Target: Thioredoxin family protein, from Synechococcales (possibly one domain of it): MRVVQLTLYSRVGCCLCKGLEDKLRDISWQKIHPQLDFSVKNIDGFEVTDDERARFSMEVPVLTLHSTKGSLVELPRVSPRLRGKDLAIWLHKQIQMNIERVN
Starting binder, a nanobody, numbered sequentially along the chain: EVQLVESGGGLVQAGGSLRLFCAASGFTFSDYVMAWLRQAPGKRREWVALINVLDLTIYADSVKDRFTISRDNAKNTVSLQMNSLKPEDTAIYFCARYKDGPLDLWGQGTQVTVSS

The two are predicted to dock like this:
Amino acid sequence: MRVVQLTLYSRVGCCLCKGLEDKLRDISWQKIHPQLDFSVKNIDGFEVTDDERARFSMEVPVLTLHSTKGSLVELPRVSPRLRGKDLAIWLHKQIQMNIERVN
Amino acid sequence: EVQLVESGGGLVQAGGSLRLFCAASGFTFSDYVMAWLRQAPGKRREWVALINVLDLTIYADSVKDRFTISRDNAKNTVSLQMNSLKPEDTAIYFCARYKDGPLDLWGQGTQVTVSS
Repeated sequence: MRVVQLTLYSRVGCCLCKGLEDKLRDISWQKIHPQLDFSVKNIDGFEVTDDERARFSMEVPVLTLHSTKGSLVELPRVSPRLRGKDLAIWLHKQIQMNIERVN
Repeated sequence: EVQLVESGGGLVQAGGSLRLFCAASGFTFSDYVMAWLRQAPGKRREWVALINVLDLTIYADSVKDRFTISRDNAKNTVSLQMNSLKPEDTAIYFCARYKDGPLDLWGQGTQVTVSS
């Protein structure tokens, strides 16, 4: 099974970013996708490259998927109403669509 | 005792079908992601399929569209329907559980042999 990295690009003080981060942290990833690694990157921090910052800074919150062999894929914006089980189902579909397509 | 017991293996001709079963006991089955793994002689164990707590499934590329994983939480069972079998599918098949990220439990396995 492929390891999947789910990254949220976020900014301190962004209410939409915090809301999405909280919803994503509420998902029990071990019970949904055990080989998924979820992380949050501060768009203004040292861990974000200049290319990432230029691409995403004006659009935060941004979710991306990355597999070991695939290119980084920017996901559609998450509906404000999606959370919990429905958000987990939506993300599962995004992983299937984007990881399989990139291969 | 926490336990997984596989069954349903056997000999089948290429192009045929076989259904494997896994009986789980000793834990709250519905709380766990379940998987099938396989190991062919002289090769490392490989992941085949998983089914999560929401009944969402993921398959290895080599078995996609031929194999179907399912679970029955009332019976504490995981099944693997294997269609269009190839000699390359010959292996010992293991039912397994994910706990807190990694796999932590698997059974003794059931042998599947696909003849040409």

Both the structures and the outcomes here are computed, not measured: a model generated each interface, and its score gave the predicted effect on binding.

### p.Ile58Leu

The first mutant carried a single edit near the end of CDR2, the second of the nanobody's three binding loops. Ile58 packed against the target's His33 and His92. Leucine is equally greasy but differently branched.

With p.Ile58Leu introduced, binding to the target was predicted to improve plainly, so this mutant became the incumbent. Leu58 kept His33 but exchanged His92 for Gln96, while the binder's Leu50 lost its contact with the target's Pro34. That is no obvious net gain, so the contacts don't explain the improvement.

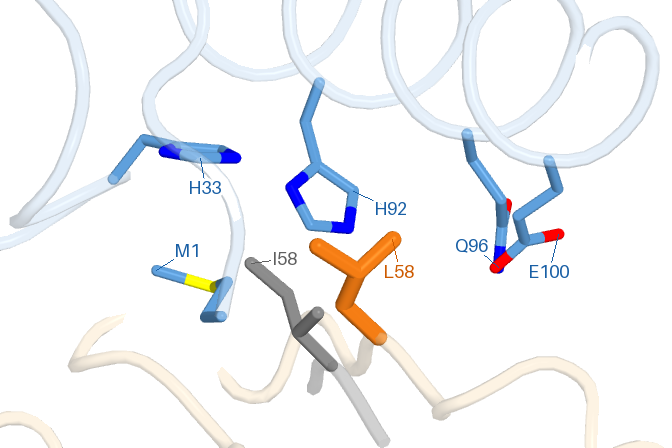
The p.Ile58Leu edit, with the old side chain in gray, the new one in orange and the target's Met1, His33, His92, Gln96 and Glu100 in blue. These views use one predicted model apiece and draw its polar contacts as dashes; the discussion ignores those that don't recur across predictions.

### p.Val33Tyr with p.Leu58Met

Two edits came together here. Val33, in CDR1, packed against the target's Lys31 and Pro34. Leu58, just installed, touched His33 and Gln96.

p.Val33Tyr plus p.Leu58Met: a much worse binder, by prediction, and the incumbent stayed. The model gave no reliable placement for either new side chain, so there are no new contacts to read. Tyrosine is far bulkier than valine and may not have fitted against Lys31 and Pro34, but the pair can't be separated.

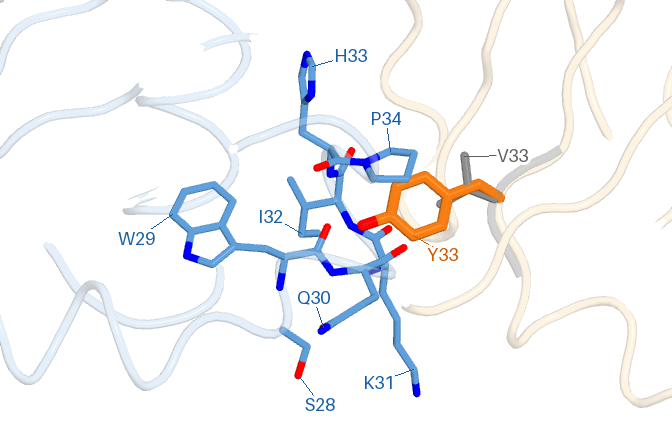
p.Val33Tyr laid onto the earlier design's pose, near the target's Lys31, Ile32, His33 and Pro34.

### p.Leu54Gln

Leu54 sits at the middle of CDR2, where it packed against the target's Ile32 and the carbon chain of Lys85. The edit swapped it for glutamine, similar in length but polar.

Of the two, the incumbent was predicted to be the better binder of the target, by a large margin. The mutant's interface was not modelled with confidence. A likely reason is that a polar amide is a poor replacement for a greasy side chain packed beside an isoleucine.

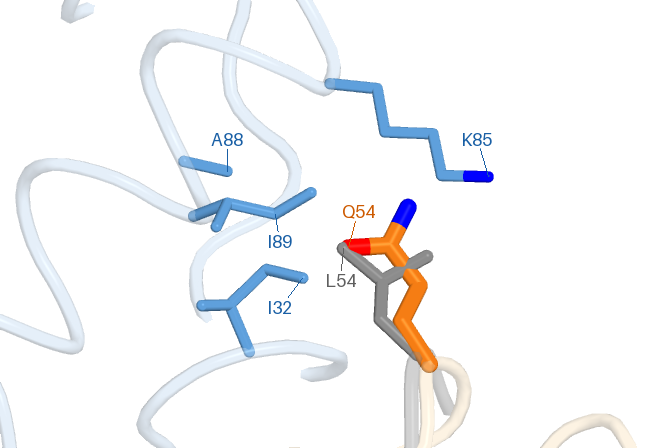
p.Leu54Gln laid onto the earlier design's pose, with the target's Ile32, Lys85, Ala88 and Ile89.

### p.Leu58Gln

This mutant returned to position 58, where the incumbent's Leu58 packed against the target's His33 and Gln96. Glutamine brought hydrogen-bonding ability in place of grease.

Model output for p.Leu58Gln: impaired binding to the target, a plain loss rather than a large one. Gln58 stayed against His33 and formed a hydrogen bond with it, but no longer touched Gln96. The single new bond probably didn't repay the lost packing.

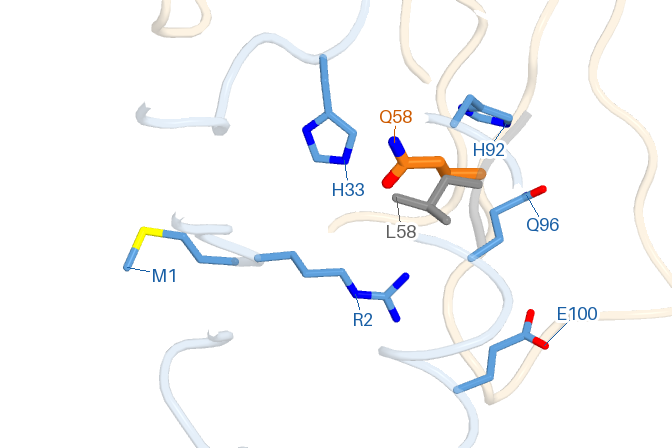
The p.Leu58Gln edit beside the target's Met1, Arg2, His33, His92 and Gln96.

### p.Leu50Val with p.Leu58Gln

The same glutamine was tried again, now with a second edit. Leu50, at the start of CDR2, packed against the target's Met1; valine is a slightly smaller greasy residue. Leu58 still packed against His33 and Gln96.

The double mutant showed plainly better predicted binding and became the new incumbent. Val50 kept its contact with Met1. Gln58 now packed on Met1 and hydrogen-bonded to both His33 and the backbone of Arg2. Elsewhere, the binder's Asp31 formed a salt bridge with the target's Lys31, Trp47 packed on Arg2, and the backbone of Tyr59 hydrogen-bonded to Arg2.

Since glutamine alone had scored worse, its value seems to depend on its neighbor. The smaller valine may have made room for it, though p.Leu50Val was never tested alone.

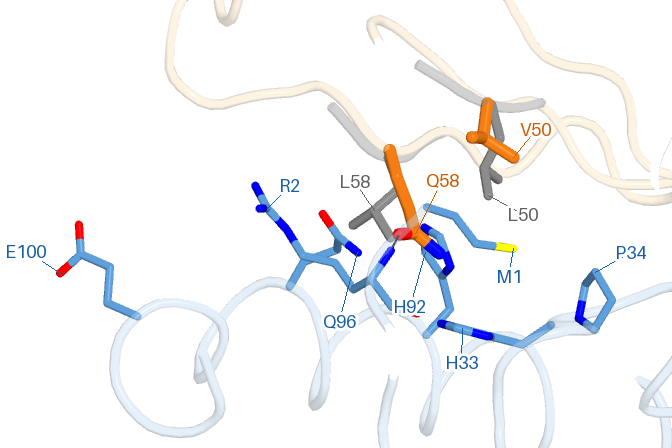
The p.Leu50Val and p.Leu58Gln edits with the target's Met1, Arg2, His33 and Pro34.

### p.Val53Asp with p.Leu54Asp

Both edits put a negative charge at the tip of CDR2. Val53 packed on the target's Lys31 and paired with it backbone to backbone. Leu54 packed on Ile32 and Lys85.

Basically, the pair pushed predicted binding sharply downward, and the incumbent stood. Neither aspartate was placed with confidence. The nearby lysines might seem to invite negative charge, but two neighboring charges also replaced two greasy contacts, and that cost probably dominated. The edits' separate shares are unknown.

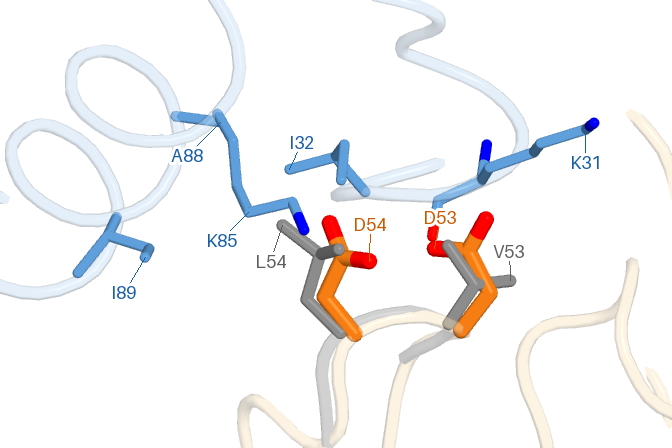
p.Val53Asp and p.Leu54Asp laid onto the earlier design's pose, near the target's Lys31, Ile32 and Lys85.

### p.Tyr98Met with p.Lys99Leu

The next mutant changed CDR3, the third binding loop. Tyr98 packed on the target's Met1, Pro34 and Gln35, and its side chain hydrogen-bonded to the backbone of Met1. Lys99 made no steady contact with the target.

If both edits were introduced, binding to the target was predicted to weaken greatly, so the incumbent was kept. The new contacts could not be modelled reliably. Methionine is greasy but has neither an aromatic ring nor a hydroxyl, so losing Tyr98 is the likelier culprit, though the pair doesn't prove it.

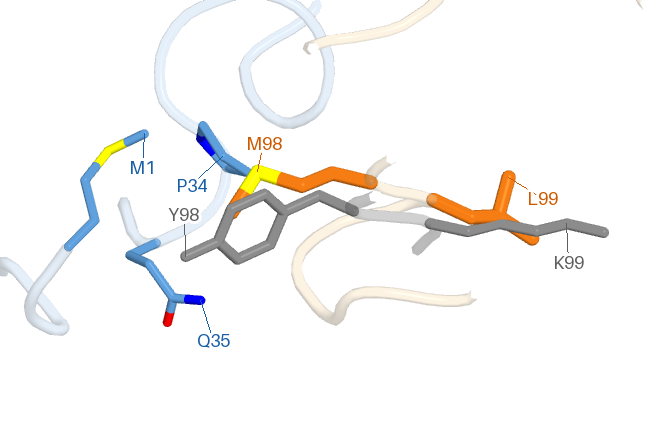
The p.Tyr98Met and p.Lys99Leu edits near the target's Met1, Pro34 and Gln35.

### p.Val50Tyr with p.Asn52Asp

Val50 packed on the target's Met1. Two residues along, Asn52 packed on Ile32, and its side chain hydrogen-bonded to that residue's backbone. One edit added bulk; the other added charge.

p.Val50Tyr plus p.Asn52Asp: a far worse binder, as predicted by the model, and not carried forward. No dependable interface emerged. Tyrosine may be too large for a place where valine fitted, but either edit could have done the damage.

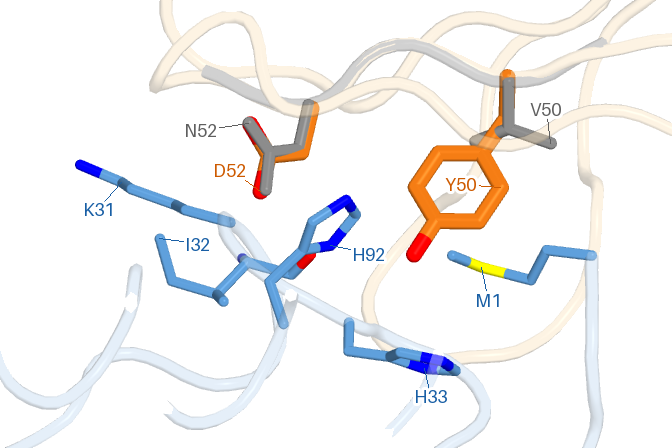
p.Val50Tyr and p.Asn52Asp laid onto the earlier design's pose, with the target's Met1, Lys31, Ile32 and His33.

### p.Asp31Asn with p.Tyr98Met

Asp31, in CDR1, packed on the target's Lys31 and formed a salt bridge with it. Tyr98 held its place over Met1, Pro34 and Gln35.

Of the two, the incumbent was again the better predicted binder, by a wide margin. Neither new side chain had a trustworthy placement. Asparagine has no charge to offer a lysine, and methionine again removed the aromatic ring and hydroxyl. Either loss, or both, could account for the drop.

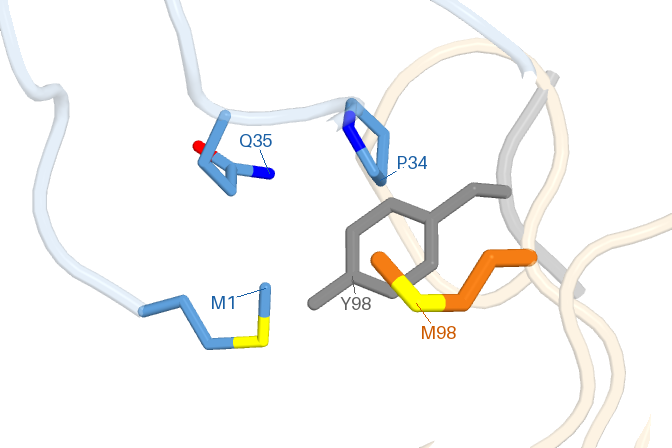
The p.Tyr98Met edit near the target's Met1, Pro34 and Gln35.

### p.Tyr98Trp with p.Asp100Ser

This time position 98 kept an aromatic ring. Tyr98 had the same packing and hydrogen bond as before, while the backbone of Asp100 hydrogen-bonded to the target's Gln30.

Model output for the double mutant: strongly impaired binding to the target, leaving the incumbent in place. Trp98 still packed on Met1, Pro34 and Gln35, but the bond to Met1's backbone was gone. Ser100 kept only slight contact with Gln30 and Pro34, without the backbone bond. Trp47 and Tyr59 also lost their contacts with Arg2. The missing hydrogen bonds are a reasonable suspect, with blame unassigned between the edits.

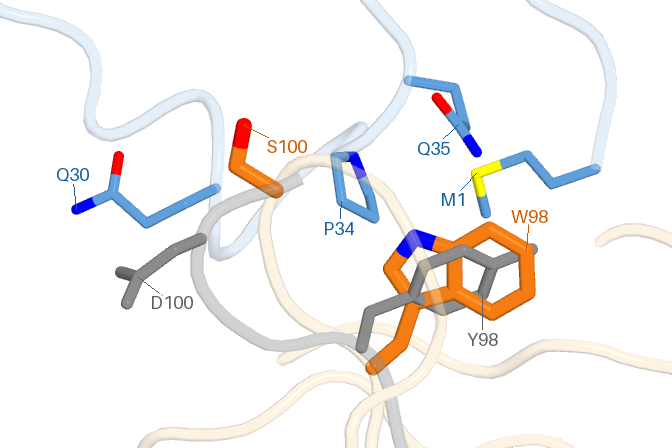
The p.Tyr98Trp and p.Asp100Ser edits with the target's Met1, Gln30, Pro34 and Gln35.

### p.Leu56Ile

Leu56, in the later part of CDR2, packed on the target's Ile89 and His92. Isoleucine has the same size and greasiness, with its branch one carbon closer to the backbone.

The p.Leu56Ile mutant showed much poorer predicted binding, and the incumbent remained. Ile56 still touched Ile89 and His92, and Gln58 even gained packing on His92. The listed contacts therefore don't explain the loss; the difference in side-chain shape may matter.

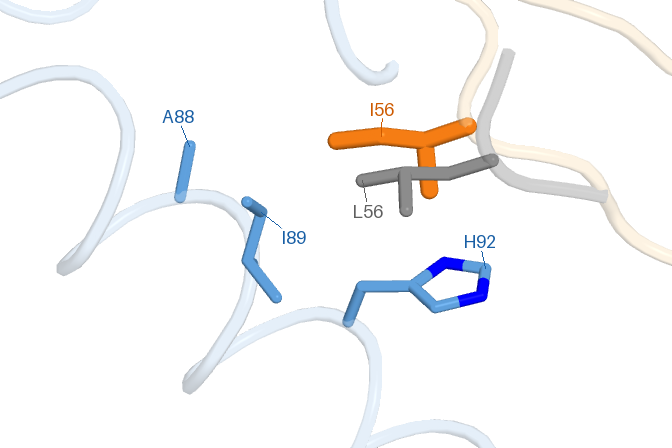
The p.Leu56Ile edit against the target's Ala88, Ile89 and His92.

### p.Gln58Ile

This edit restored the starting residue at position 58, but now beside Val50. Gln58 packed on the target's Met1 and hydrogen-bonded to His33 and the backbone of Arg2.

Basically, p.Gln58Ile pushed predicted binding downward, plainly though not drastically, and it was dropped. Ile58 packed on His92 and Glu100 instead. Trp47, Tyr59 and Asp61 all lost contacts with Arg2, including Asp61's salt bridge. Isoleucine cannot form the side-chain hydrogen bonds that glutamine made, which probably contributed.

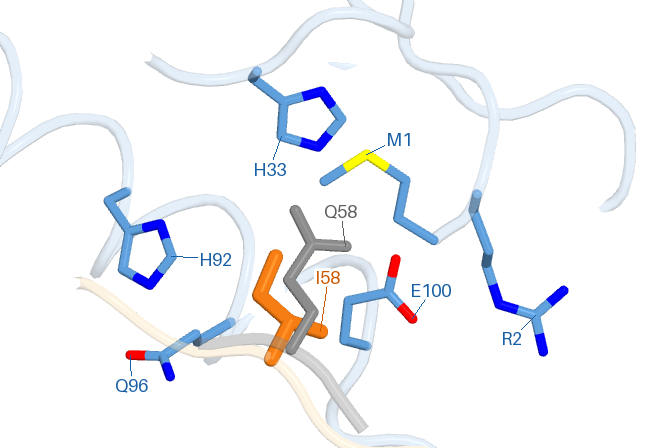
The p.Gln58Ile edit with the target's Met1, Arg2, His33, His92 and Glu100.

### p.Asn52Tyr with p.Tyr59Phe

Asn52 used its side chain to hydrogen-bond to the backbone of the target's Ile32, which it also packed against. Tyr59 bonded to Arg2 through its own backbone.

With these edits in the binder, binding to the target was predicted to weaken severely, and the incumbent held. The model settled on no reliable contacts for either residue. Replacing compact Asn52 with a bulky ring is the more drastic change, and perhaps the more harmful, but the two were not tested apart.

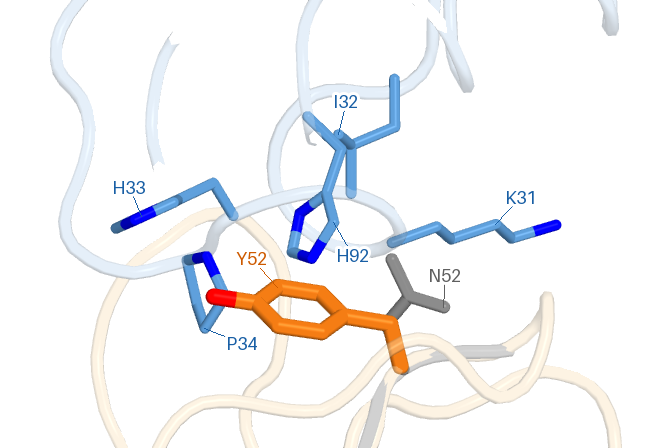
The p.Asn52Tyr edit near the target's Lys31, Ile32, His33 and Pro34.

### p.Val33Tyr with p.Gly101Phe

Val33 packed on the target's Lys31 and Pro34. In CDR3, Gly101 hydrogen-bonded through its backbone to Gln30 and Gln35. Both edits replaced a small residue with a large aromatic one.

p.Val33Tyr plus p.Gly101Phe: a much worse binder in the model's estimate, so nothing changed in the incumbent. Again, no interface could be read with confidence. Crowding at one or both positions is a plausible cause.

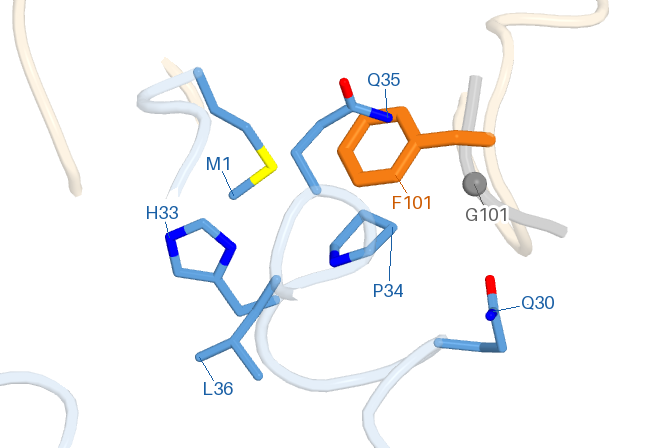
p.Gly101Phe laid onto the earlier design's pose, near the target's Gln30, Pro34 and Gln35.

### p.Leu56Val

Position 56 came up again, with Leu56 still packed on the target's Ile89 and His92. Valine is greasy too, but shorter.

Of the two, the incumbent was predicted to bind the target far better. Val56 had no well-defined placement. A shorter side chain probably fills less of the space beside Ile89 and His92.

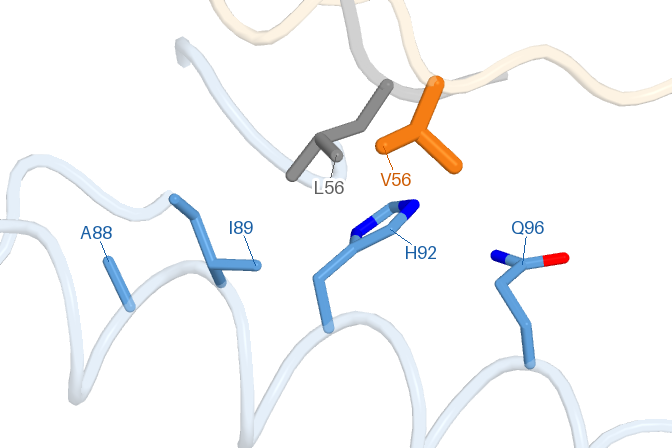
The p.Leu56Val edit with the target's Ala88, Ile89, His92 and Gln96.

### p.Leu56Asp

The last mutant put a charged residue where Leu56 met Ile89 and His92.

The p.Leu56Asp mutant showed far poorer predicted binding, and the incumbent stayed. No confident contacts replaced the old ones. A negative charge is a poor match for the greasy side chain of Ile89, which likely outweighed any attraction to the histidine.

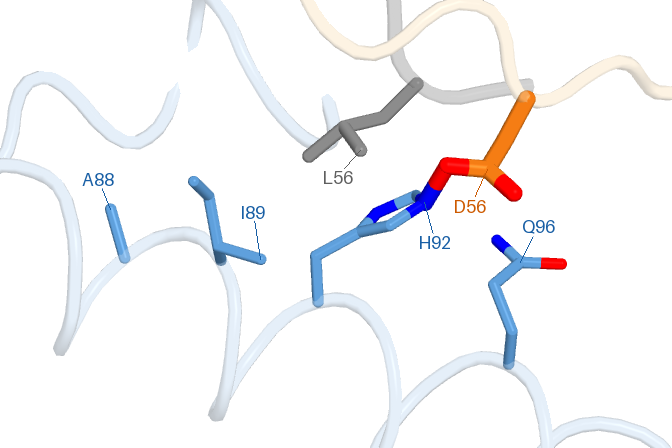
The p.Leu56Asp edit with the target's Ala88, Ile89, His92 and Gln96.

### The best design

The best design overall was the p.Leu50Val and p.Leu58Gln double mutant. Relative to the start, it carries Val50 and Gln58, and it was predicted to bind far better.

Final binder: EVQLVESGGGLVQAGGSLRLFCAASGFTFSDYVMAWLRQAPGKRREWVAVINVLDLTQYADSVKDRFTISRDNAKNTVSLQMNSLKPEDTAIYFCARYKDGPLDLWGQGTQVTVSS

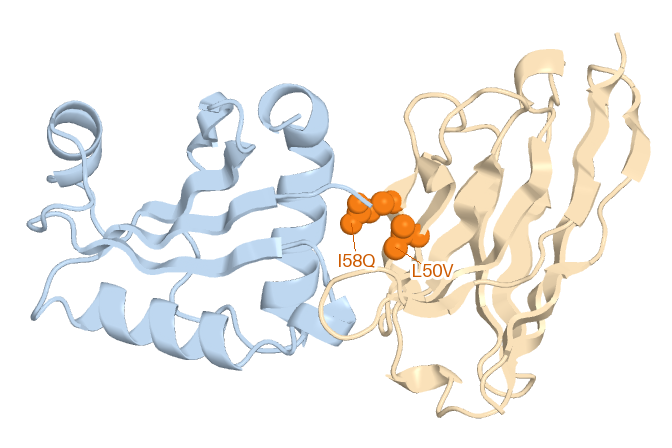
The whole final complex, with the target in pale blue, the binder in pale orange and the side chains that differ from the start as orange spheres.

### What this target wants from a binder

The predictions favor a greasy CDR2 ridge facing the target's helices. Leucine at 56 is the clearest preference: isoleucine, valine and aspartate each scored far worse alone. Leucine at 54 also looks important, since glutamine alone was heavily penalized. Val53 belongs to the same patch, but was tested only alongside a change at 54.

Positions 50 and 58 are best considered together. Glutamine at 58 lost to leucine beside Leu50, but beat isoleucine beside Val50, where it could reach Met1, Arg2 and His33.

In CDR3, the predictions favor keeping Tyr98, which offers both a ring and a hydrogen bond. Methionine and tryptophan there fared badly, though always with a partner edit. Asp31 and Asp61 suit the target's Lys31 and Arg2 by charge. Asn52, Asp100 and Gly101 supply hydrogen bonds, but their individual worth remains untested.

The main things to avoid are polar or charged replacements in the leucine ridge and, more tentatively, bulky aromatics at 33, 50, 52 and 101, which failed only in pairs.